# Redesigning an antibody against a DUF3791 protein

The target is the DUF3791 domain-containing protein from Faecalicoccus pleomorphus.

Target sequence: MKPMDEITFIVLCIQRLALYLEISQEEVYTRFNAKKIIENFILPCFSVLKTQSWLIVQNELVALMQN

Starting antibody Fv, with heavy and light chains each numbered sequentially: VH: QITLKESGPTLVKPTQTLTLTCTFSGFSSSAEYGRVSWIRQPPGKALEWLASINVLDDKKNNPSLKSRLTVTKDTSKNQVVLTMTNMDPVDTATYYCARPDIENYYTGAFDVWGQGTLVTVSS VL: DIQMTQSPSSLSTSVGDRVTITCRASQGISNALAWYQQKPGKAPKLLIYAASNLQSGVASRFSGSGSGTDFTFTISSLQPEDVATYFCQQSYSTPRTFGQGTKLEIK

The predicted pose of the binder on its target:
């Protein structure tokens, strides 16, 4: 079992979005927290999200950040 | 494949406001449009980055020109608009819109450029 | 603002020669550097991204190296079609800044 994979995936999402949006990782994390993206989307859907392309994951995360 | 095209006036008088439009074509999803930077090049001189806008409408302006620049999106027309106030002859340049590279999780390089439009500021 | 200083400002050399152009950043920029080719009257063309990665569709004679503050762009064997101005760009911070360019000519 690899519980560390969820944490690694969250860190990767934050890093890649920061580059894509041209904002800091702290700002991405702040926006994730404002919309409860980690606890309400990433963690519950992890088994599916880890199998999807980054472009699909990126588009869904951006949509959640726009609300 | 994605293409960009600048449009607007080629001749502007000093003190007037320049409005340039970047139009996107060939994109496969709405998430790709509206991610653009404006960059200019005076004749024979280095490129100068002016401003950028991302998919979430976060905007950044070159601090040296900040009060003169406005970037907006028109999502219904697949366009990004640059407005630059109080034009002066030193602002004569070729103006480009360019898209940041997304191939390797965004590296900050510009992989797609419009053809550019020369704007001459003269009386 | 991060200043990008290129050397040399111009270069004249022969077909088949190895060409080396350098770019120095005024502060550390990790690998956040790109190299462009620009021919007269044309938009810049991206050649190298992230200091050393060859853009898709770009000839293998072009390469880049370096990190931090000192970066090098190389053409392994100059071809006639490589006559152009070459410049670097940092993407570490805003405003994005460009080198002043190196004009490359054939003797």
């Amino acid at each position: 079992m690899k519980p560390m994979d969820e944490i690694t995936f969250i860190v990767l999402c934050i890093q890649r979005l920061a580059l894509y949006l041209e904002i800091s990782q702290e700002e991405v994390y702040t926006r994730f927290n404002a919309k409860k993206i980690i606890e309400n989307f990433i963690l519950p859907c992890f088994s599916v999200l880890k199998t999807q392309s980054w472009l699909i994951v990126q588009n869904e995360l951006v949509a959640l950040m726009q609300n | 494949q994605i293409t960009l095209k600048e449009s607007g006036p080629t001749l502007v008088k000093p003190t007037q406001t320049l409005t340039l439009t970047c139009t996107f074509s060939g994109f496969s999803s709405s998430a790709e449009y509206g991610r653009v930077s404006w960059i200019r090049q005076p004749p024979g001189k280095a490129l100068e980055w002016l401003a950028s806008i991302n998919v979430l409408d976060d905007k950044k302006n070159n601090p040296s020109l900040k009060s003169r620049l406005t970037v907006t999106k028109d999502t219904s027309k697949n366009q990004v608009v640059l407005t630059m106030t109080n034009m002066d002859p030193v602002d004569t340049a070729t103006y480009y819109c360019a898209r940041p590279d997304i191939e390797n999780y965004y590296t900050g390089a510009f992989d797609v450029w419009g053809q550019g439009t020369l704007v001459t500021v003269s009386s | 603002d991060i200043q990008m200083t290129q050397s040399p400002s111009s270069l004249s050399t022969s077909v088949g020669d190895r060409v080396t152009i350098t770019c120095r950043a005024s502060q550390g920029i990790s690998n956040a550097l790109a190299w462009y080719q620009q021919k007269p009257g044309k938009a810049p063309k991206l050649l190298i991204y992230a200091a050393s990665n060859l853009q898709s569709g770009v000839a293998s004679r072009f390469s880049g190296s370096g990190s931090g503050t000192d970066f090098t762009f190389t053409i392994s064997s100059l071809q006639p079609e490589d006559v152009a101005t070459y410049f670097c760009q940092q993407s570490y911070s805003t405003p994005r800044t460009f080198g002043q360019g190196t004009k490359l000519e054939i003797k």

Every structure and binding effect described here comes from computation, and none has been measured.

## Step 1

Three replacements come together: heavy D to S at position 58, heavy G to K at position 108, and light S to G at position 93. Heavy D58 rests against target I23 and forms a salt bridge with target R31, while the other two have no consistent contact.

Predicted binding is sharply reduced, so the starting design remains the baseline. No reliable bound structure emerges. The lost salt bridge is a suspect, but this step cannot separate the three changes.

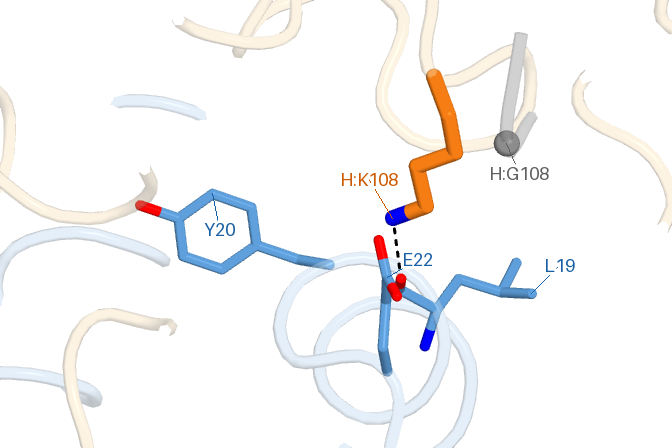
Heavy G to K at position 108, with the old residue gray, the new one orange, and target L19, Y20 and E22 blue. Dashes in these pictures mark polar contacts in a single prediction; a bond that most other predictions lack is treated as absent in the text.

## Step 2

The heavy chain takes R to W at position 35, D to N at position 58, and Y to G at position 106. Heavy R35 lies against target Y20, and heavy D58 meets target I23 and R31. Heavy Y106 touches target L19, Y20 and E22, hydrogen-bonding to the last.

This variant badly underperforms in silico and is dropped. Its placement on the target is uncertain. Losing both a negative charge and an aromatic ring while adding a bulky tryptophan may be too disruptive.

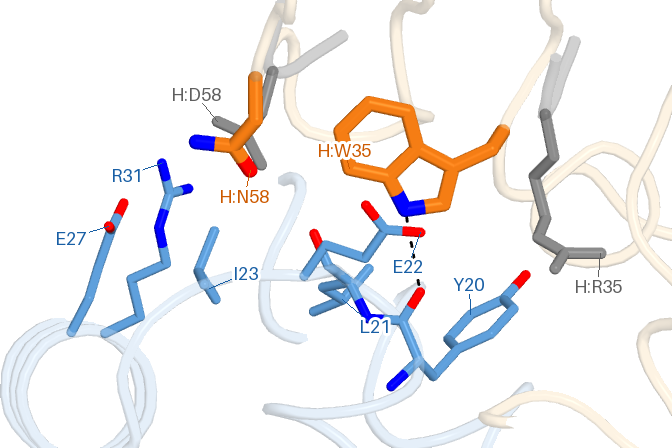
Heavy R to W at position 35 and D to N at position 58, near target Y20, I23 and R31.

## Step 3

Heavy D to S at position 58 now comes alone, removing the aspartate beside target I23 and R31.

The replacement is predicted to weaken binding greatly, and the baseline stands. The modelled complex is again unreliable. Serine is short and neutral, which suggests that the charge pairing with target R31 helps hold the antibody in place.

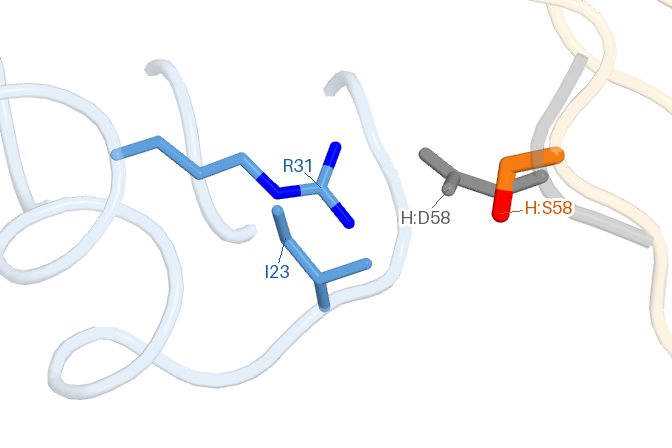
Heavy D to S at position 58, overlaid on the earlier design's pose beside target I23 and R31.

## Step 4

Next is heavy R to I at position 35, where the arginine leans on target Y20.

Predicted binding is improved, and this becomes the baseline. Heavy I35 settles against target L21 and E22. Heavy V55 gains a backbone hydrogen bond to target Q66 but leaves target Y20, and heavy Y105 loses its hydrogen bond to target R16. A compact, nonpolar side chain probably fits better than a long arginine where this target helix gives way to a loop.

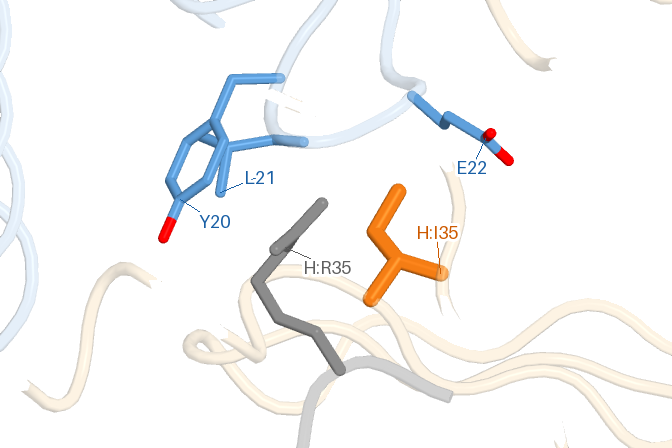
Heavy R to I at position 35, with target Y20, L21 and E22.

## Step 5

Heavy D to S at position 58 returns on the new baseline, where the aspartate still contacts target I23 and R31.

It is expected to hurt and is not kept. Serine only grazes target I23, and the salt bridge disappears. A new backbone hydrogen bond from heavy E32 to target Y20 and contact between heavy L56 and target R31 apparently fail to compensate.

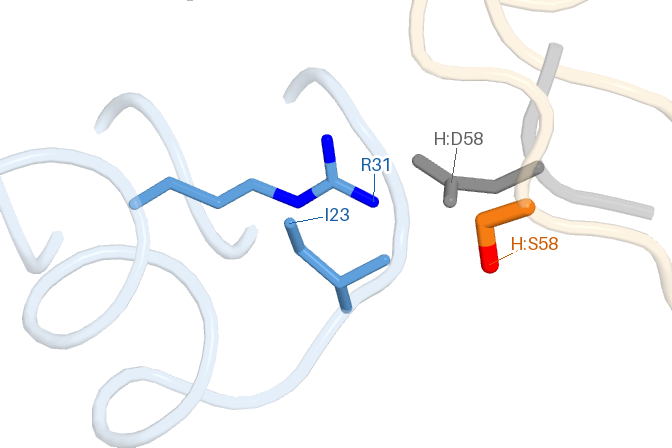
Heavy D to S at position 58, with target I23 and R31.

## Step 6

Heavy G to S at position 34 adds a small side chain where glycine brushes target Y20.

The variant underperforms in silico, so glycine stays. Serine makes similarly faint contact. Heavy S52 gains a hydrogen bond to target E22, while heavy K60 loses one to that residue's backbone. The exchange may be unfavorable, or the loop may need glycine's flexibility.

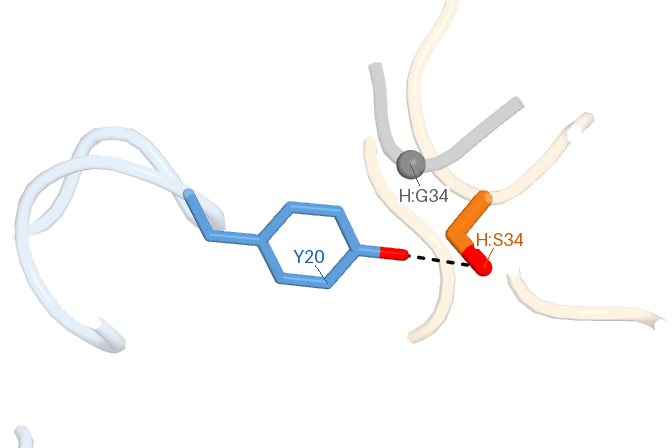
Heavy G to S at position 34, beside target Y20.

## Step 7

Heavy D to K at position 58 reverses the charge of the residue that touches target I23 and pairs with target R31.

Predicted binding is greatly reduced, and the baseline holds. Lysine keeps the contact with target I23 and finds a different salt bridge, to target E27. Among other shifts, heavy V55 leaves target V62. Together with the serine results, this suggests that the particular pairing with target R31 matters, and another salt bridge nearby is no substitute.

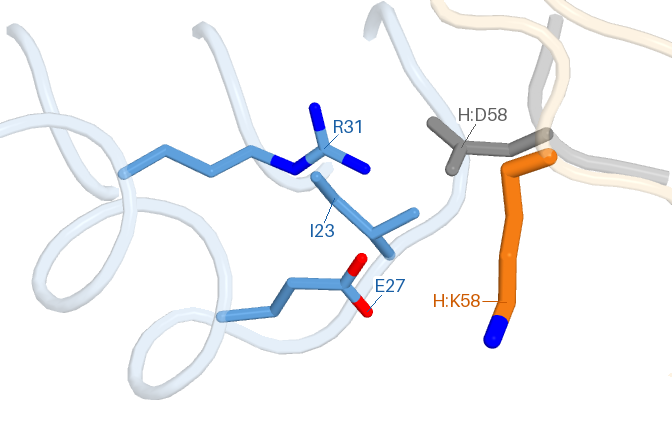
Heavy D to K at position 58, with target I23, E27 and R31.

## Step 8

Heavy G to K at position 108 is tried by itself. The glycine has no lasting contact with the target.

This design outperforms the baseline in silico and replaces it. Lysine only skims target L19, so the benefit may be indirect, through repositioned loops. Heavy Y105 now lies against target L19 and Y20, and heavy E32 gains a backbone hydrogen bond to target Y20, though heavy I102 loses touch with that ring. A replacement from a losing combination, as in step 1, can still be useful in another setting.

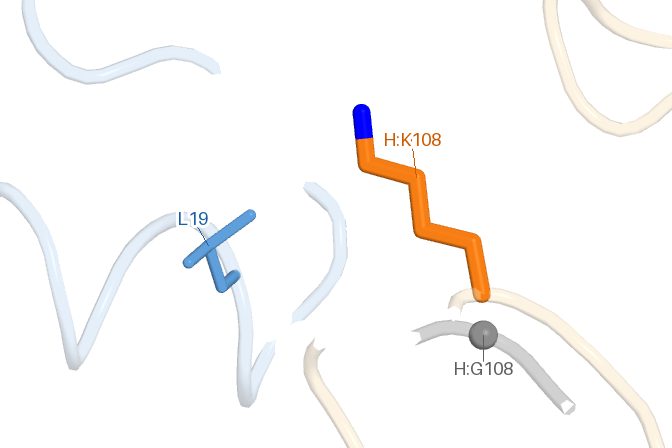
Heavy G to K at position 108, beside target L19.

## Step 9

Heavy Y to V at position 33 removes a ring that makes only glancing contact with target Y20.

The change is predicted to weaken binding and is discarded. Valine has no stable target contact, and despite some added packing elsewhere, neighboring heavy E32 loses its backbone hydrogen bond to target Y20. Valine branches close to the backbone, which may alter the loop's shape.

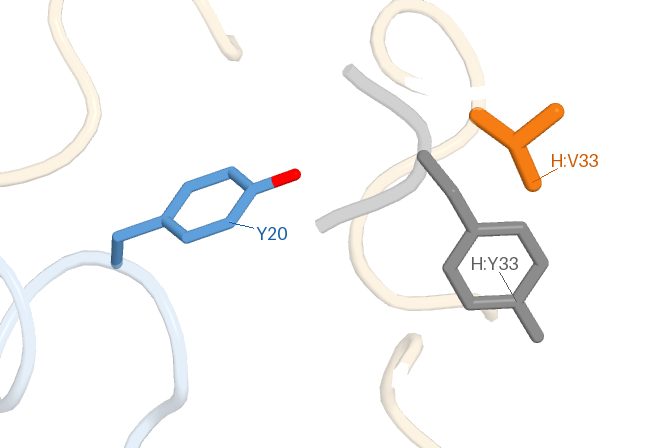
Heavy Y to V at position 33, beside target Y20.

## Step 10

This step combines heavy E to Q at position 32, heavy N to G at position 54, and light R to N at position 96. Heavy E32 has a backbone hydrogen bond to target Y20. Heavy N54 touches target L21 and hydrogen-bonds to its backbone, and light R96 forms a salt bridge with target E22.

The set is expected to hurt severely and is rejected. It yields no dependable pose. Removing two polar anchors from adjacent target residues is a plausible cause, though their separate costs are unknown.

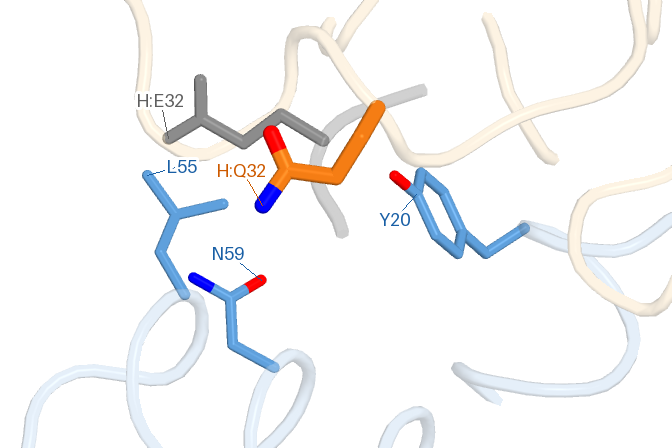
Heavy E to Q at position 32, overlaid on the earlier design's pose with target Y20, L55 and N59.

## Step 11

The heavy chain receives Y to L at position 33, E to R at position 103, and D to K at position 111. The tyrosine lightly touches target Y20, and neither acidic residue has a regular target partner.

The trio is predicted to strengthen binding and is carried forward. Heavy L33 grazes target Y20, heavy R103 just reaches target L55, and heavy K111 makes no consistent contact. These contacts do not explain the gain. Added positive charge or altered loop shape might contribute, but no single replacement can take credit.

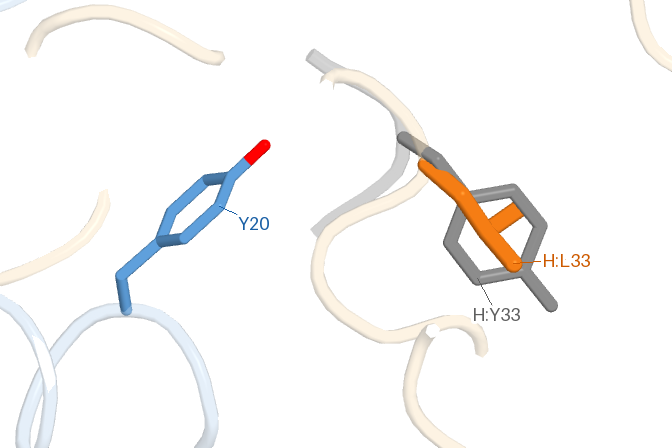
Heavy Y to L at position 33, beside target Y20.

## Step 12

Heavy E to S at position 32 shortens a residue with a hydrogen bond to target N59 and a backbone hydrogen bond to target Y20.

Predicted binding falls steeply, so glutamate stays. Serine remains near both partners but bonds to neither. Although some contacts appear elsewhere, heavy A31 and I102 lose their packing against target V62 and L55, respectively. Glutamate's reach probably helps secure this loop across the two helices.

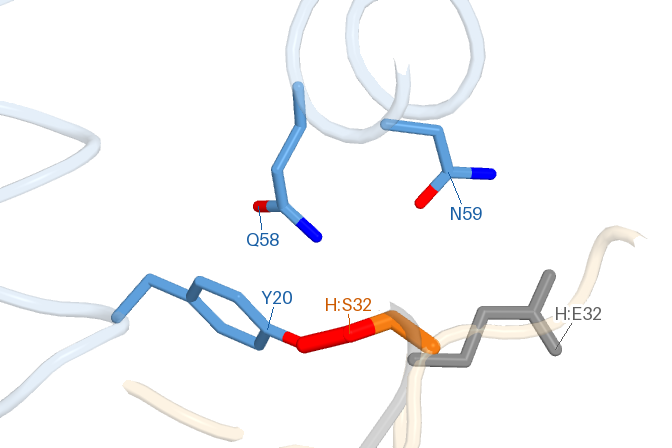
Heavy E to S at position 32, with target Y20, Q58 and N59.

## Step 13

Heavy Y to E at position 105 replaces a tyrosine that lies against target L19, Y20 and Q58 and hydrogen-bonds to target W54 and Q58.

The result underperforms in silico and is set aside. Glutamate keeps only the contact with target Y20. It likely cannot match tyrosine's combination of a broad ring for packing and a hydroxyl for hydrogen bonding.

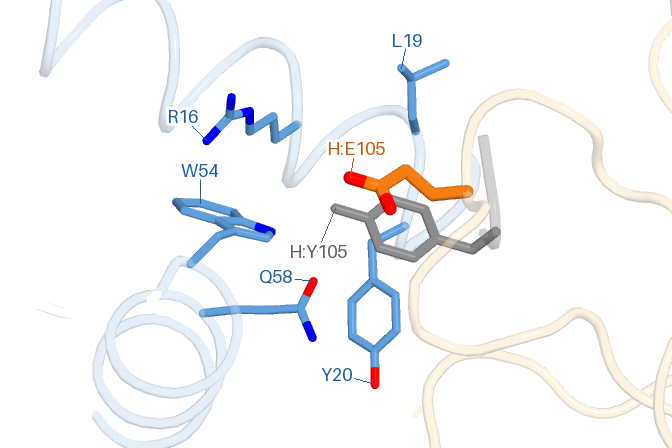
Heavy Y to E at position 105, with target L19, Y20, W54 and Q58.

## Step 14

The heavy chain takes S to Y at position 29, N to V at position 54, and P to I at position 100. The serine brushes target N59, the asparagine touches target L21 and bonds to its backbone, and the proline has no stable contact.

These changes are predicted to weaken binding drastically, leaving the baseline in place. No trustworthy complex results. Valine's side chain cannot hydrogen-bond, and losing proline may loosen its loop, but the cause remains unresolved.

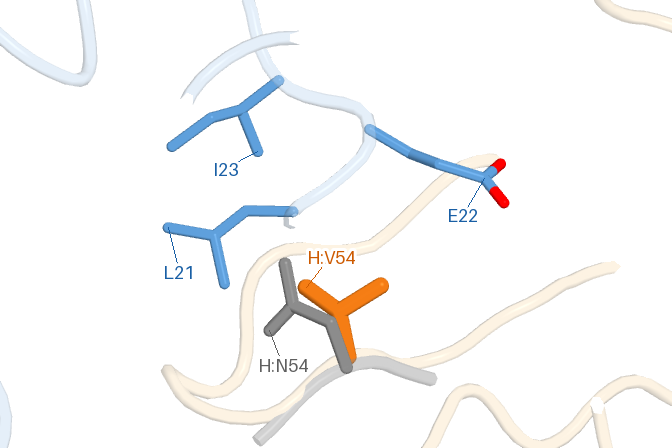
Heavy N to V at position 54, with target L21, E22 and I23.

## Step 15

The heavy replacements are E to T at position 32, L to Y at position 56, and D to W at position 58. The glutamate bonds to target Y20 and N59, the leucine nestles among target L21, R31, M65 and Q66, and the aspartate meets target I23 and R31.

Predicted binding is far lower, and the variant is dropped. It cannot be placed with confidence. Two positions already shown to be sensitive change together, and the larger rings may also crowd the interface.

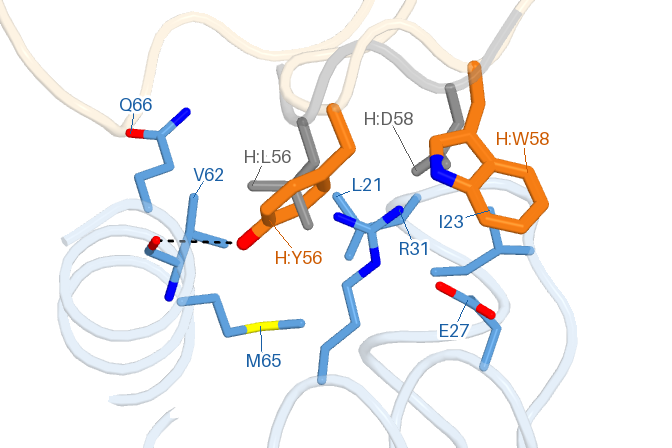
Heavy L to Y at position 56 and D to W at position 58, with target L21, I23, R31, M65 and Q66.

## What this target wants

The best design comes from step 11 and far outperforms the start in silico, with a confidently modelled interface. Its replacements are all in the heavy chain: Y to L at position 33, R to I at position 35, E to R at position 103, G to K at position 108, and D to K at position 111.

Final sequences: VH: QITLKESGPTLVKPTQTLTLTCTFSGFSSSAELGIVSWIRQPPGKALEWLASINVLDDKKNNPSLKSRLTVTKDTSKNQVVLTMTNMDPVDTATYYCARPDIRNYYTKAFKVWGQGTLVTVSS VL: DIQMTQSPSSLSTSVGDRVTITCRASQGISNALAWYQQKPGKAPKLLIYAASNLQSGVASRFSGSGSGTDFTFTISSLQPEDVATYFCQQSYSTPRTFGQGTKLEIK

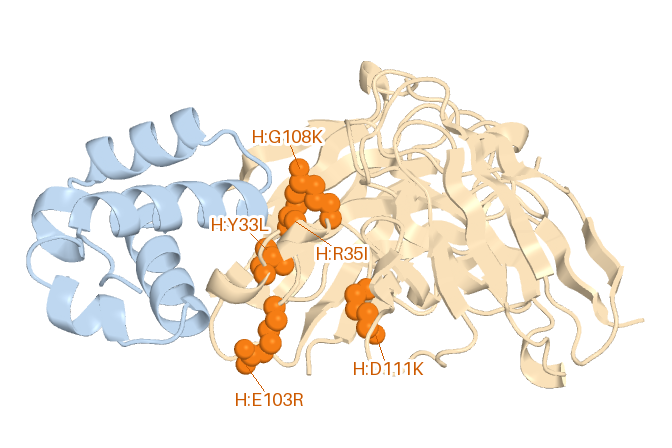
The final complex, with the target pale blue, the binder pale orange, and side chains that differ from the start as orange spheres.

The predictions favor a binder that surrounds target L19 through I23 while reaching target R31 and the helical face from W54 to Q66. Single replacements support aspartate at heavy 58 for the salt bridge, a long hydrogen-bonding glutamate at heavy 32, and tyrosine at heavy 105. They also favor nonpolar isoleucine at heavy 35, glycine at heavy 34, and lysine at heavy 108.

The modelled interface also uses an amide at heavy 54 for the target L21 backbone, hydrophobic packing from heavy V55, L56 and Y106, and a positive light R96 opposite target E22. None of these is tested alone, so their importance is less certain.

The predictions argue against removing or reversing the charge at heavy 58, shortening heavy 32, trading the ring at heavy 105 for an acid, or placing valine at heavy 33 or serine at heavy 34. The predicted gains come from keeping the anchors and changing positions that start with little or no target contact.